The target is a DUF1353 domain-containing protein from unclassified Thioalkalivibrio, possibly just one domain of it.

Target sequence: MIMPSGYPLIGDAWLDRLVTQAVRPGWSRTVRPARFVSERIDRTIRIPAGFEFDWDSVPRIPFLHAWLKGRAEQSAALHDWLYHAQAVDNLPITRRTADRIFLDAMVAEGVSRRHRWAIYAGVRIGGWAAWRRGPRHTRRAAAPKTTDGGLDVR

Starting nanobody, numbered sequentially along the chain: QVQLVESGGGLVQAGGSLRLSCAASGRFFRAYSMAWFRQAPGKEREFVAAVYGRGSTEYADSVKGRFTISRDNAKNTVFLQMNSLKPEDTAVYYCAAVPRGARVLDESNYDYWGQGTQVTVSS

Predicted starting complex, target first:
């Protein structure tokens, strides 16, 4: 039985503050691991320390990246991670699922309805190229060692 | 960010009942699955029961049919109803919180632990 998605308050949450540092023009790197709980997939998504990103998963259409700044920065970093990993707990996810999690995260981050739907539409229309490029992460550099048991409880 | 406080422990005769409560502070209670563990003197801490974020439950074999775990998300509280208590149920009972999706049996996954409440079953 699939439970309906409820409130933004039900389970979508950052458990750790996402902390980043600039490392070169347009690029940031996570300082420490950060965890986002997604009710949609009933999983905790862990972004590892040292993940470098430039919001490539969001198309560079006028205003989209400007709207991310100061509004959806954590959500965009999560979206870049999902496009990079294309899996949670070593279980593959689809681009559609990654994009829906992005929308959920923007709701949790407090992004206005107008901005989050515009950004989401942008990634639905234009994100496939970034998704195809993402397989470089197939080496699984982010996942430590013994994750096969603790993340499959449900 | 989340603090867990257990209550409801005490002394009870074999065959009796107790209801443990665990009050959680914090705004992210719903992001966690909740569990009870127990530790008898001289023994390792063991899993008792869990209630997942979506409401499903899991029990250790030794307590199935006697214990019922539940949660009230509006009050940020988890309960353990313990019936048909036996002397071997004597232990300190701990409430614990693990992020949704993590294995409830793996203690290393738990972010938060309460300080415990003593349950003693006599006779």
């Amino acid at each position: 039985m699939i439970m309906p998605s409820g409130y933004p308050l039900i389970g979508d949450a950052w458990l750790d503050r996402l902390v980043t540092q600039a490392v070169r023009p347009g690029w940031s790197r996570t300082v420490r691991p950060a965890r986002f709980v997604s009710e949609r997939i009933d999983r905790t998504i862990r972004i590892p320390a040292g993940f470098e990103f430039d919001w490539d998963s969001v198309p560079r259409i006028p205003f989209l990246h400007a709207w991310l700044k100061g509004r959806a920065e954590q959500s965009a970093a999560l979206h870049d991670w999902l496009y990079h990993a294309q899996a949670v707990d070593n279980l593959p996810i689809t681009r559609r699922t990654a994009d829906r999690i992005f929308l959920d995260a923007m709701v949790a981050e407090g992004v206005s309805r107008r901005h989050r739907w515009a950004i989401y539409a942008g990634v639905r229309i234009g994100g496939w190229a970034a998704w195809r490029r993402g397989p470089r992460h197939t080496r699984r550099a982010a996942a430590p060692k013994t994750t096969d048991g603790g993340l499959d409880v449900r | 960010q989340v603090q867990l406080v257990e209550s409801g422990g005490g002394l009870v005769q074999a065959g009796g009942s107790l209801r443990l409560s665990c009050a959680a502070s914090g705004r992210f209670f719903r992001a966690y699955s909740m569990a009870w563990f127990r530790q008898a003197p001289g023994k390792e801490r063991e899993f008792v029961a869990a209630v997942y974020g979506r409401g499903s439950t899991e029990y250790a074999d030794s307590v199935k049919g006697r214990f019922t775990i539940s949660r009230d998300n509006a009050k940020n509280t988890v309960f353990l109803q313990m019936n048909s208590l036996k002397p071997e149920d004597t232990a300190v009972y701990y409430c614990a919180a693990v992020p949704r999706g993590a294995r409830v049996l793996d203690e290393s996954n738990y972010d938060y632990w309460g300080q415990g409440t003593q349950v003693t079953v006599s006779s």

All structures and binding outcomes here are computed predictions, and none has been measured.

The binder's Ser56, in CDR2, makes no stable contact with the target. Does predicted binding get worse or better with S56T? Most likely neither. Threonine finds no lasting partner either, though the pose shifts and the binder's Pro99 loses contact with target Thr44. The starting sequence remains the working design.

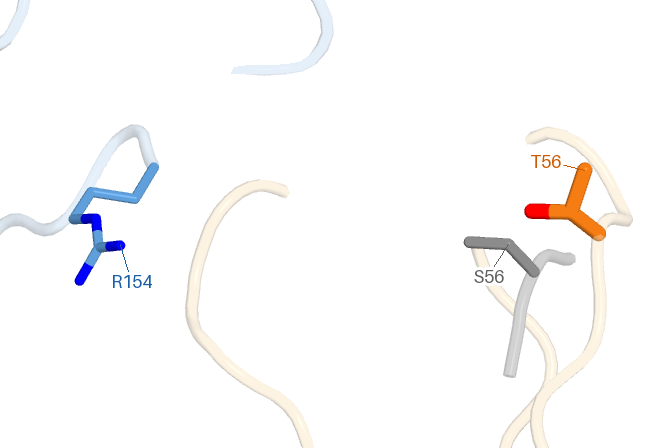
S56T near target Arg154, with old side chains gray, new ones orange and target residues blue. Throughout, dashed lines are the polar contacts of just the one model drawn; the discussion ignores those that don't recur across predictions.

In the binder's CDR3, Gly101 grazes target Asp42 and Arg43, while Arg103 grazes target Asp152 and Val153. After G101T+R103K, does predicted binding go down? Yes, sharply, and no reliable complex emerges. Threonine may restrict a backbone that needs glycine's freedom, but the two mutations cannot be judged separately.

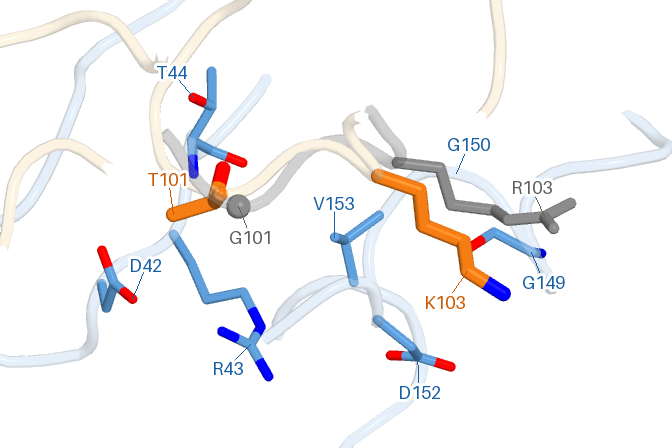
G101T+R103K overlaid on the earlier pose, near target Asp42, Arg43, Asp152 and Val153.

The binder's Arg30, in CDR1, rests against target Ile10. Is binding diminished in the R30K variant? Yes, greatly, by prediction, and the binder's placement becomes uncertain. Lysine keeps the charge, so charge alone seems insufficient here. Arginine's flat guanidinium group may offer a packing surface that lysine lacks.

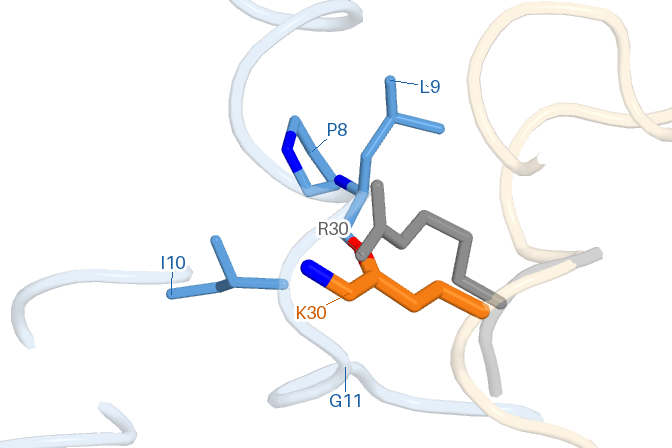
R30K beside target Pro8, Leu9, Ile10 and Gly11.

The binder's Tyr32 lies against target Leu15, while Ser56 has no regular partner. Is binding worse or better with Y32V+S56Q? Much worse, most likely, with no dependable pose. Valine may be too short to cover the leucine as the aromatic ring does, although the glutamine could also contribute.

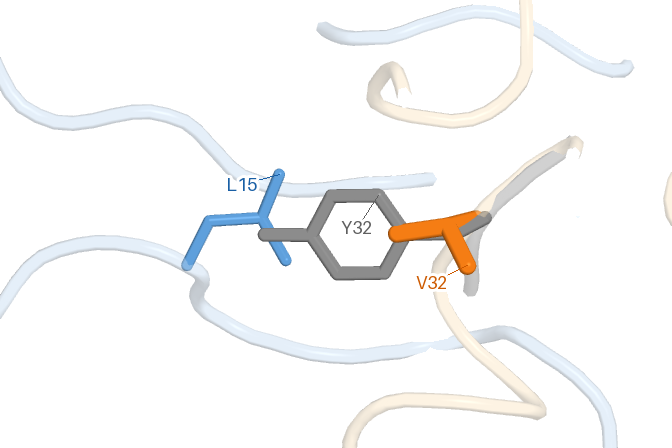
Y32V overlaid on the earlier pose, beside target Leu15.

Now take the binder's Arg30, on target Ile10, together with Val104, which has no lasting target contact. Does predicted binding fall after R30K+V104Y? Yes, steeply, and the complex is again poorly defined. R30K does this by itself, so we learn only that Tyr104 does not rescue it.

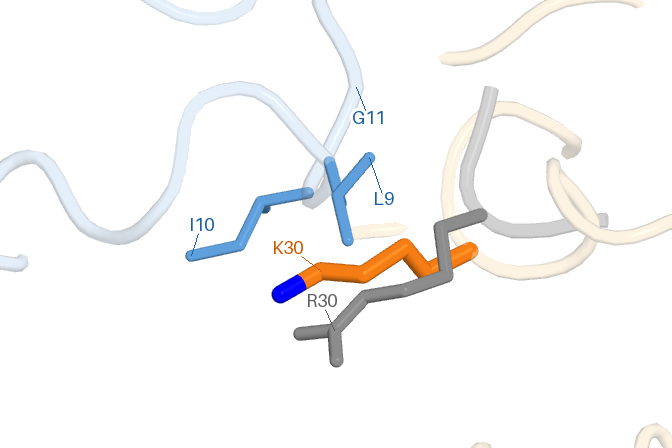
R30K overlaid on the earlier pose, beside target Leu9, Ile10 and Gly11.

The binder's Pro99 sits against target Leu15 and Thr44. Its neighbor Arg100 leans on target Val37 and Glu39, forms salt bridges with Glu39 and Asp42, and hydrogen-bonds through its backbone to Thr44. Is predicted binding diminished by P99M+R100N? Yes, severely, and no convincing pose remains. Losing the salt bridges is a plausible cause, but proline's rigidity goes at the same time.

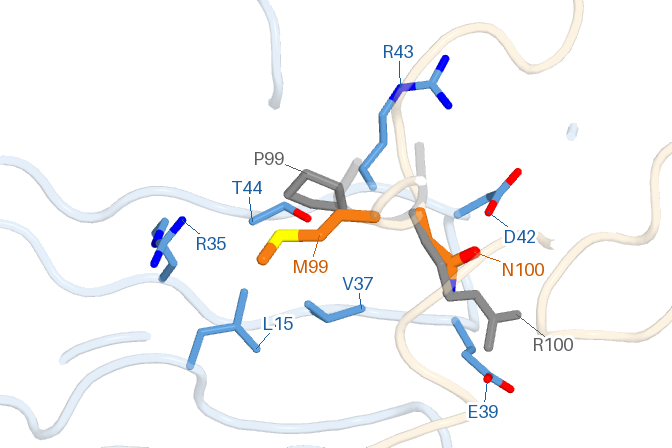
P99M+R100N near target Leu15, Val37, Glu39, Asp42 and Thr44.

Consider the binder's Arg30, against target Ile10, and Asn109, which holds no steady target contact. Does binding get worse or better with R30Y+N109P? Far worse, the prediction says, with no trustworthy placement. Tyrosine may fit poorly, or proline may distort CDR3; this design cannot tell us which.

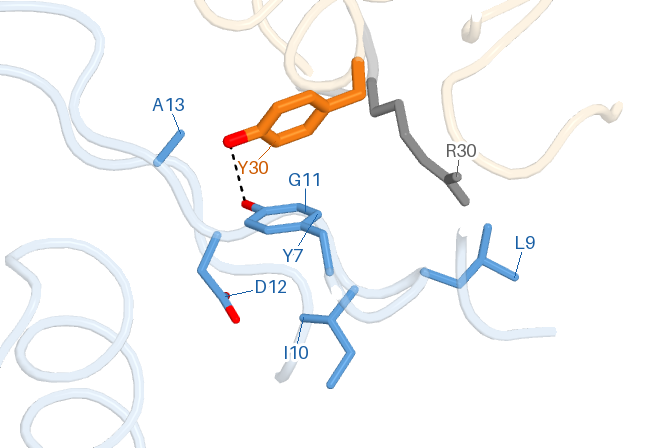
R30Y beside target Tyr7, Leu9, Ile10 and Gly11.

The binder's Arg103 only brushes target Asp152 and Val153. After R103L, does binding go down? Yes, a large drop is predicted, and the pose becomes unreliable. Such faint contacts hardly explain it, though a positive charge near the aspartate may matter. Our working design is still the starting sequence.

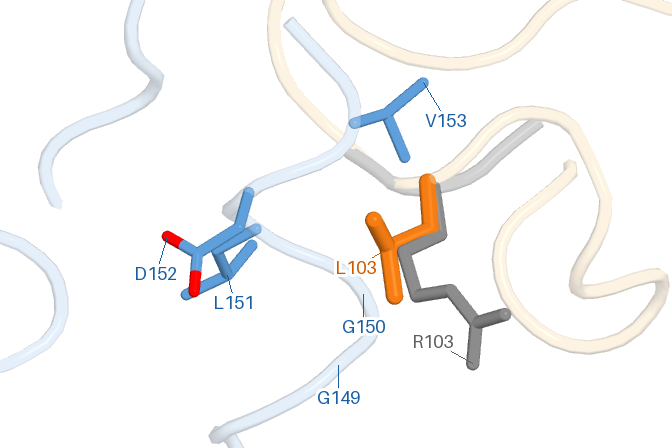
R103L overlaid on the earlier pose, near target Leu151, Asp152 and Val153.

The binder's Ser33, in CDR1, has no persistent contact with the target. Is predicted binding diminished in the S33D variant? No, it is enhanced, and this becomes the working design. Aspartate makes no steady contact either. The pose shifts, and the binder's Arg100 stops packing against target Glu39 but keeps the salt bridge. The contacts do not explain the gain, which may arise indirectly through loop shape.

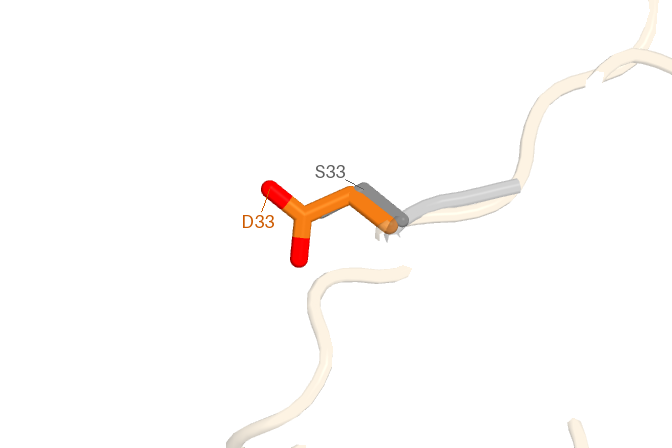
S33D, with no target residue close enough to be drawn.

With Asp33 in place, the binder's Arg30 still lies on target Ile10. Does binding get worse or better with R30H? Better, most likely, so His30 joins the working design. Histidine keeps the Ile10 contact and adds no other. Its ring is flat and polar like arginine's tip, which may explain why it is accepted, though not why it is preferred.

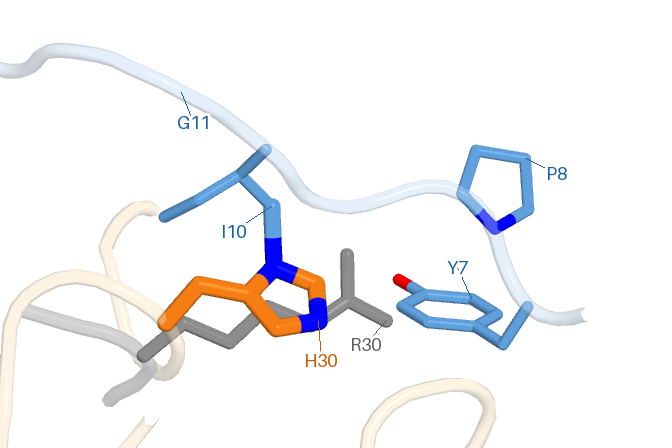
R30H beside target Tyr7, Pro8, Ile10 and Gly11.

The binder's His30 now touches target Ile10, and Ala102 has no stable partner. After H30R+A102L, does predicted binding go down? No, it goes up instead, and both mutations enter the working design. The restored Arg30 packs against target Leu9 and Ile10, hydrogen-bonds to the Leu9 backbone and forms a salt bridge with Glu39. The binder's Arg54 trades a salt bridge with Glu39 for a hydrogen bond to the backbone of target Arg40. Leu102 merely skims target Thr44, yet it is the only difference from the earlier S33D design, so it may help by settling the loops into this richer arrangement.

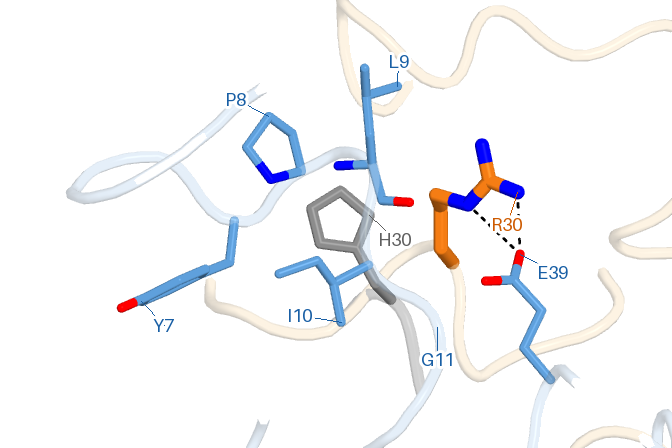
H30R near target Pro8, Leu9, Ile10 and Glu39.

The binder's Arg100 touches target Val37, pairs with Glu39 and Asp42, and bonds through its backbone to Thr44. Is predicted binding diminished by R100N alone? Yes, drastically, leaving no credible pose. Asparagine is short and neutral, and presumably cannot bridge the two acids.

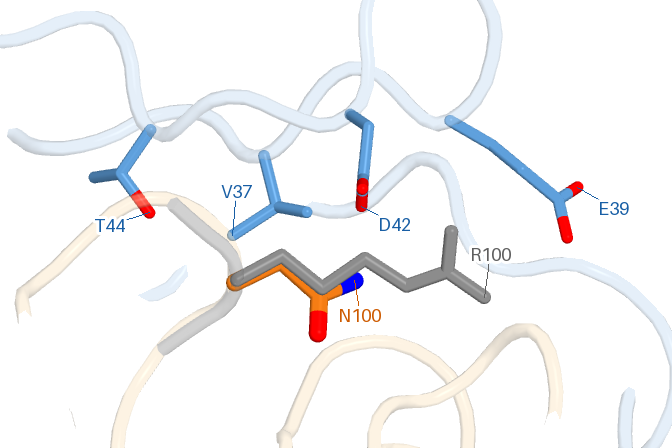
R100N overlaid on the earlier pose, near target Val37, Glu39, Asp42 and Thr44.

The binder's Arg30 now engages target Leu9, Ile10 and Glu39. Does binding get worse or better with R30W? Worse, most likely, so arginine stays. Tryptophan lies against target Ile10 and Gly11 but loses the Leu9 hydrogen bond and the salt bridge. The binder's Arg54 pairs with Glu39 again and lets go of Arg40. The larger ring apparently cannot make up for the lost polar contacts.

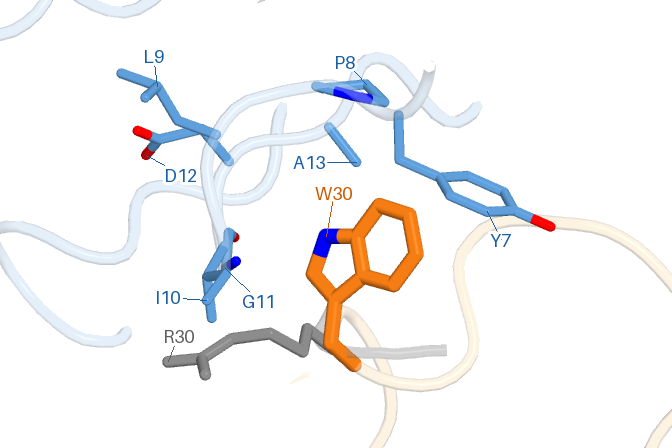
R30W beside target Leu9, Ile10, Gly11 and Ala13.

Return to the binder's Arg100, lying on target Val37 and paired with Glu39 and Asp42. After R100Y, does predicted binding decline? Yes, heavily, with no well-defined complex. Tyrosine offers reach and a hydrogen-bond donor, but it lacks the positive charge these acids seem to need.

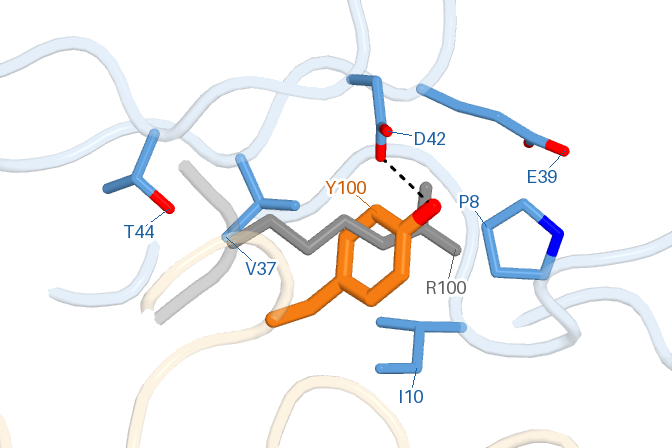
R100Y near target Val37, Glu39, Asp42 and Thr44.

The same Arg100 of the binder meets both the nonpolar target Val37 and the acidic pair. Is binding diminished in the R100I variant? Yes, it is predicted to be far weaker, and the pose is uncertain. Isoleucine could suit a valine, but like asparagine and tyrosine, it leaves the acids without this charged partner.

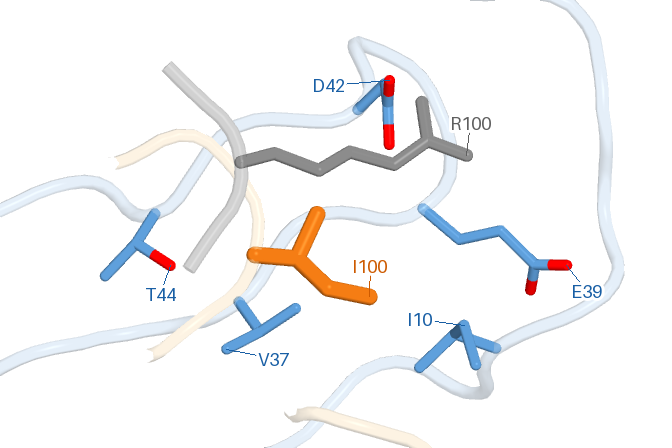
R100I near target Val37, Glu39, Asp42 and Thr44.

The binder's Arg54, in CDR2, hydrogen-bonds to the backbone of target Glu39 and Arg40 and rests on Asp42. Does binding get worse or better with R54G? Worse, by prediction. Glycine keeps no steady contact and the pose shifts, suggesting that the long side chain helps hold the binder against this target loop.

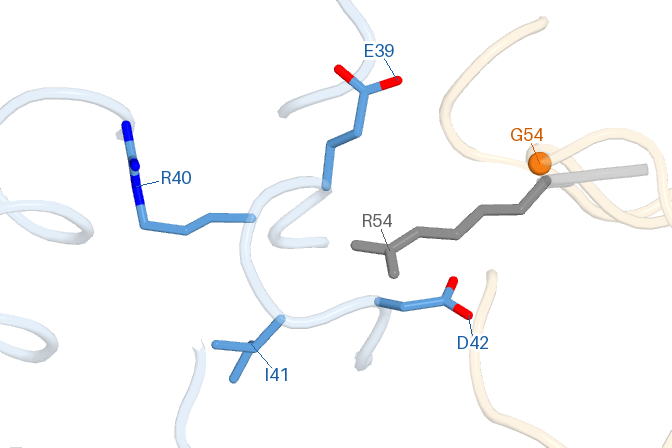
R54G beside target Glu39, Arg40, Ile41 and Asp42.

The best design overall is therefore S33D+A102L, with Arg30 back in place. It is predicted to bind far better than the start, with a confidently modelled interface.

Final sequence: QVQLVESGGGLVQAGGSLRLSCAASGRFFRAYDMAWFRQAPGKEREFVAAVYGRGSTEYADSVKGRFTISRDNAKNTVFLQMNSLKPEDTAVYYCAAVPRGLRVLDESNYDYWGQGTQVTVSS

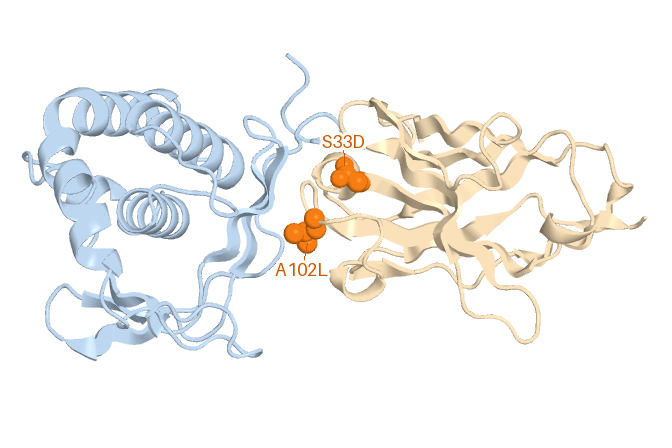
The final complex, target pale blue and binder pale orange, with side chains that differ from the start as orange spheres.

So what does this target want? The predictions favor arginines around its Glu39 to Asp42 stretch: binder Arg100 bridging both acids while its backbone bonds to target Thr44, Arg54 bonding to the loop's backbone, and Arg30 linking Glu39 with Leu9 and Ile10. Histidine also serves at position 30, at least alongside Asp33.

Around these, the modelled interface uses nonpolar packing, with binder Phe28 on target Ala13, Ala31 on Val37, and Tyr32 and Pro99 on Leu15. Binder Asp111 adds a salt bridge to target Arg35. None of these binder positions is tested alone. Asp33 and Leu102 are favored despite little or no direct contact.

The predictions argue against neutral replacements for Arg100, lysine or tryptophan at 30, glycine at 54, and leucine at 103, however lightly that arginine seems to touch the target.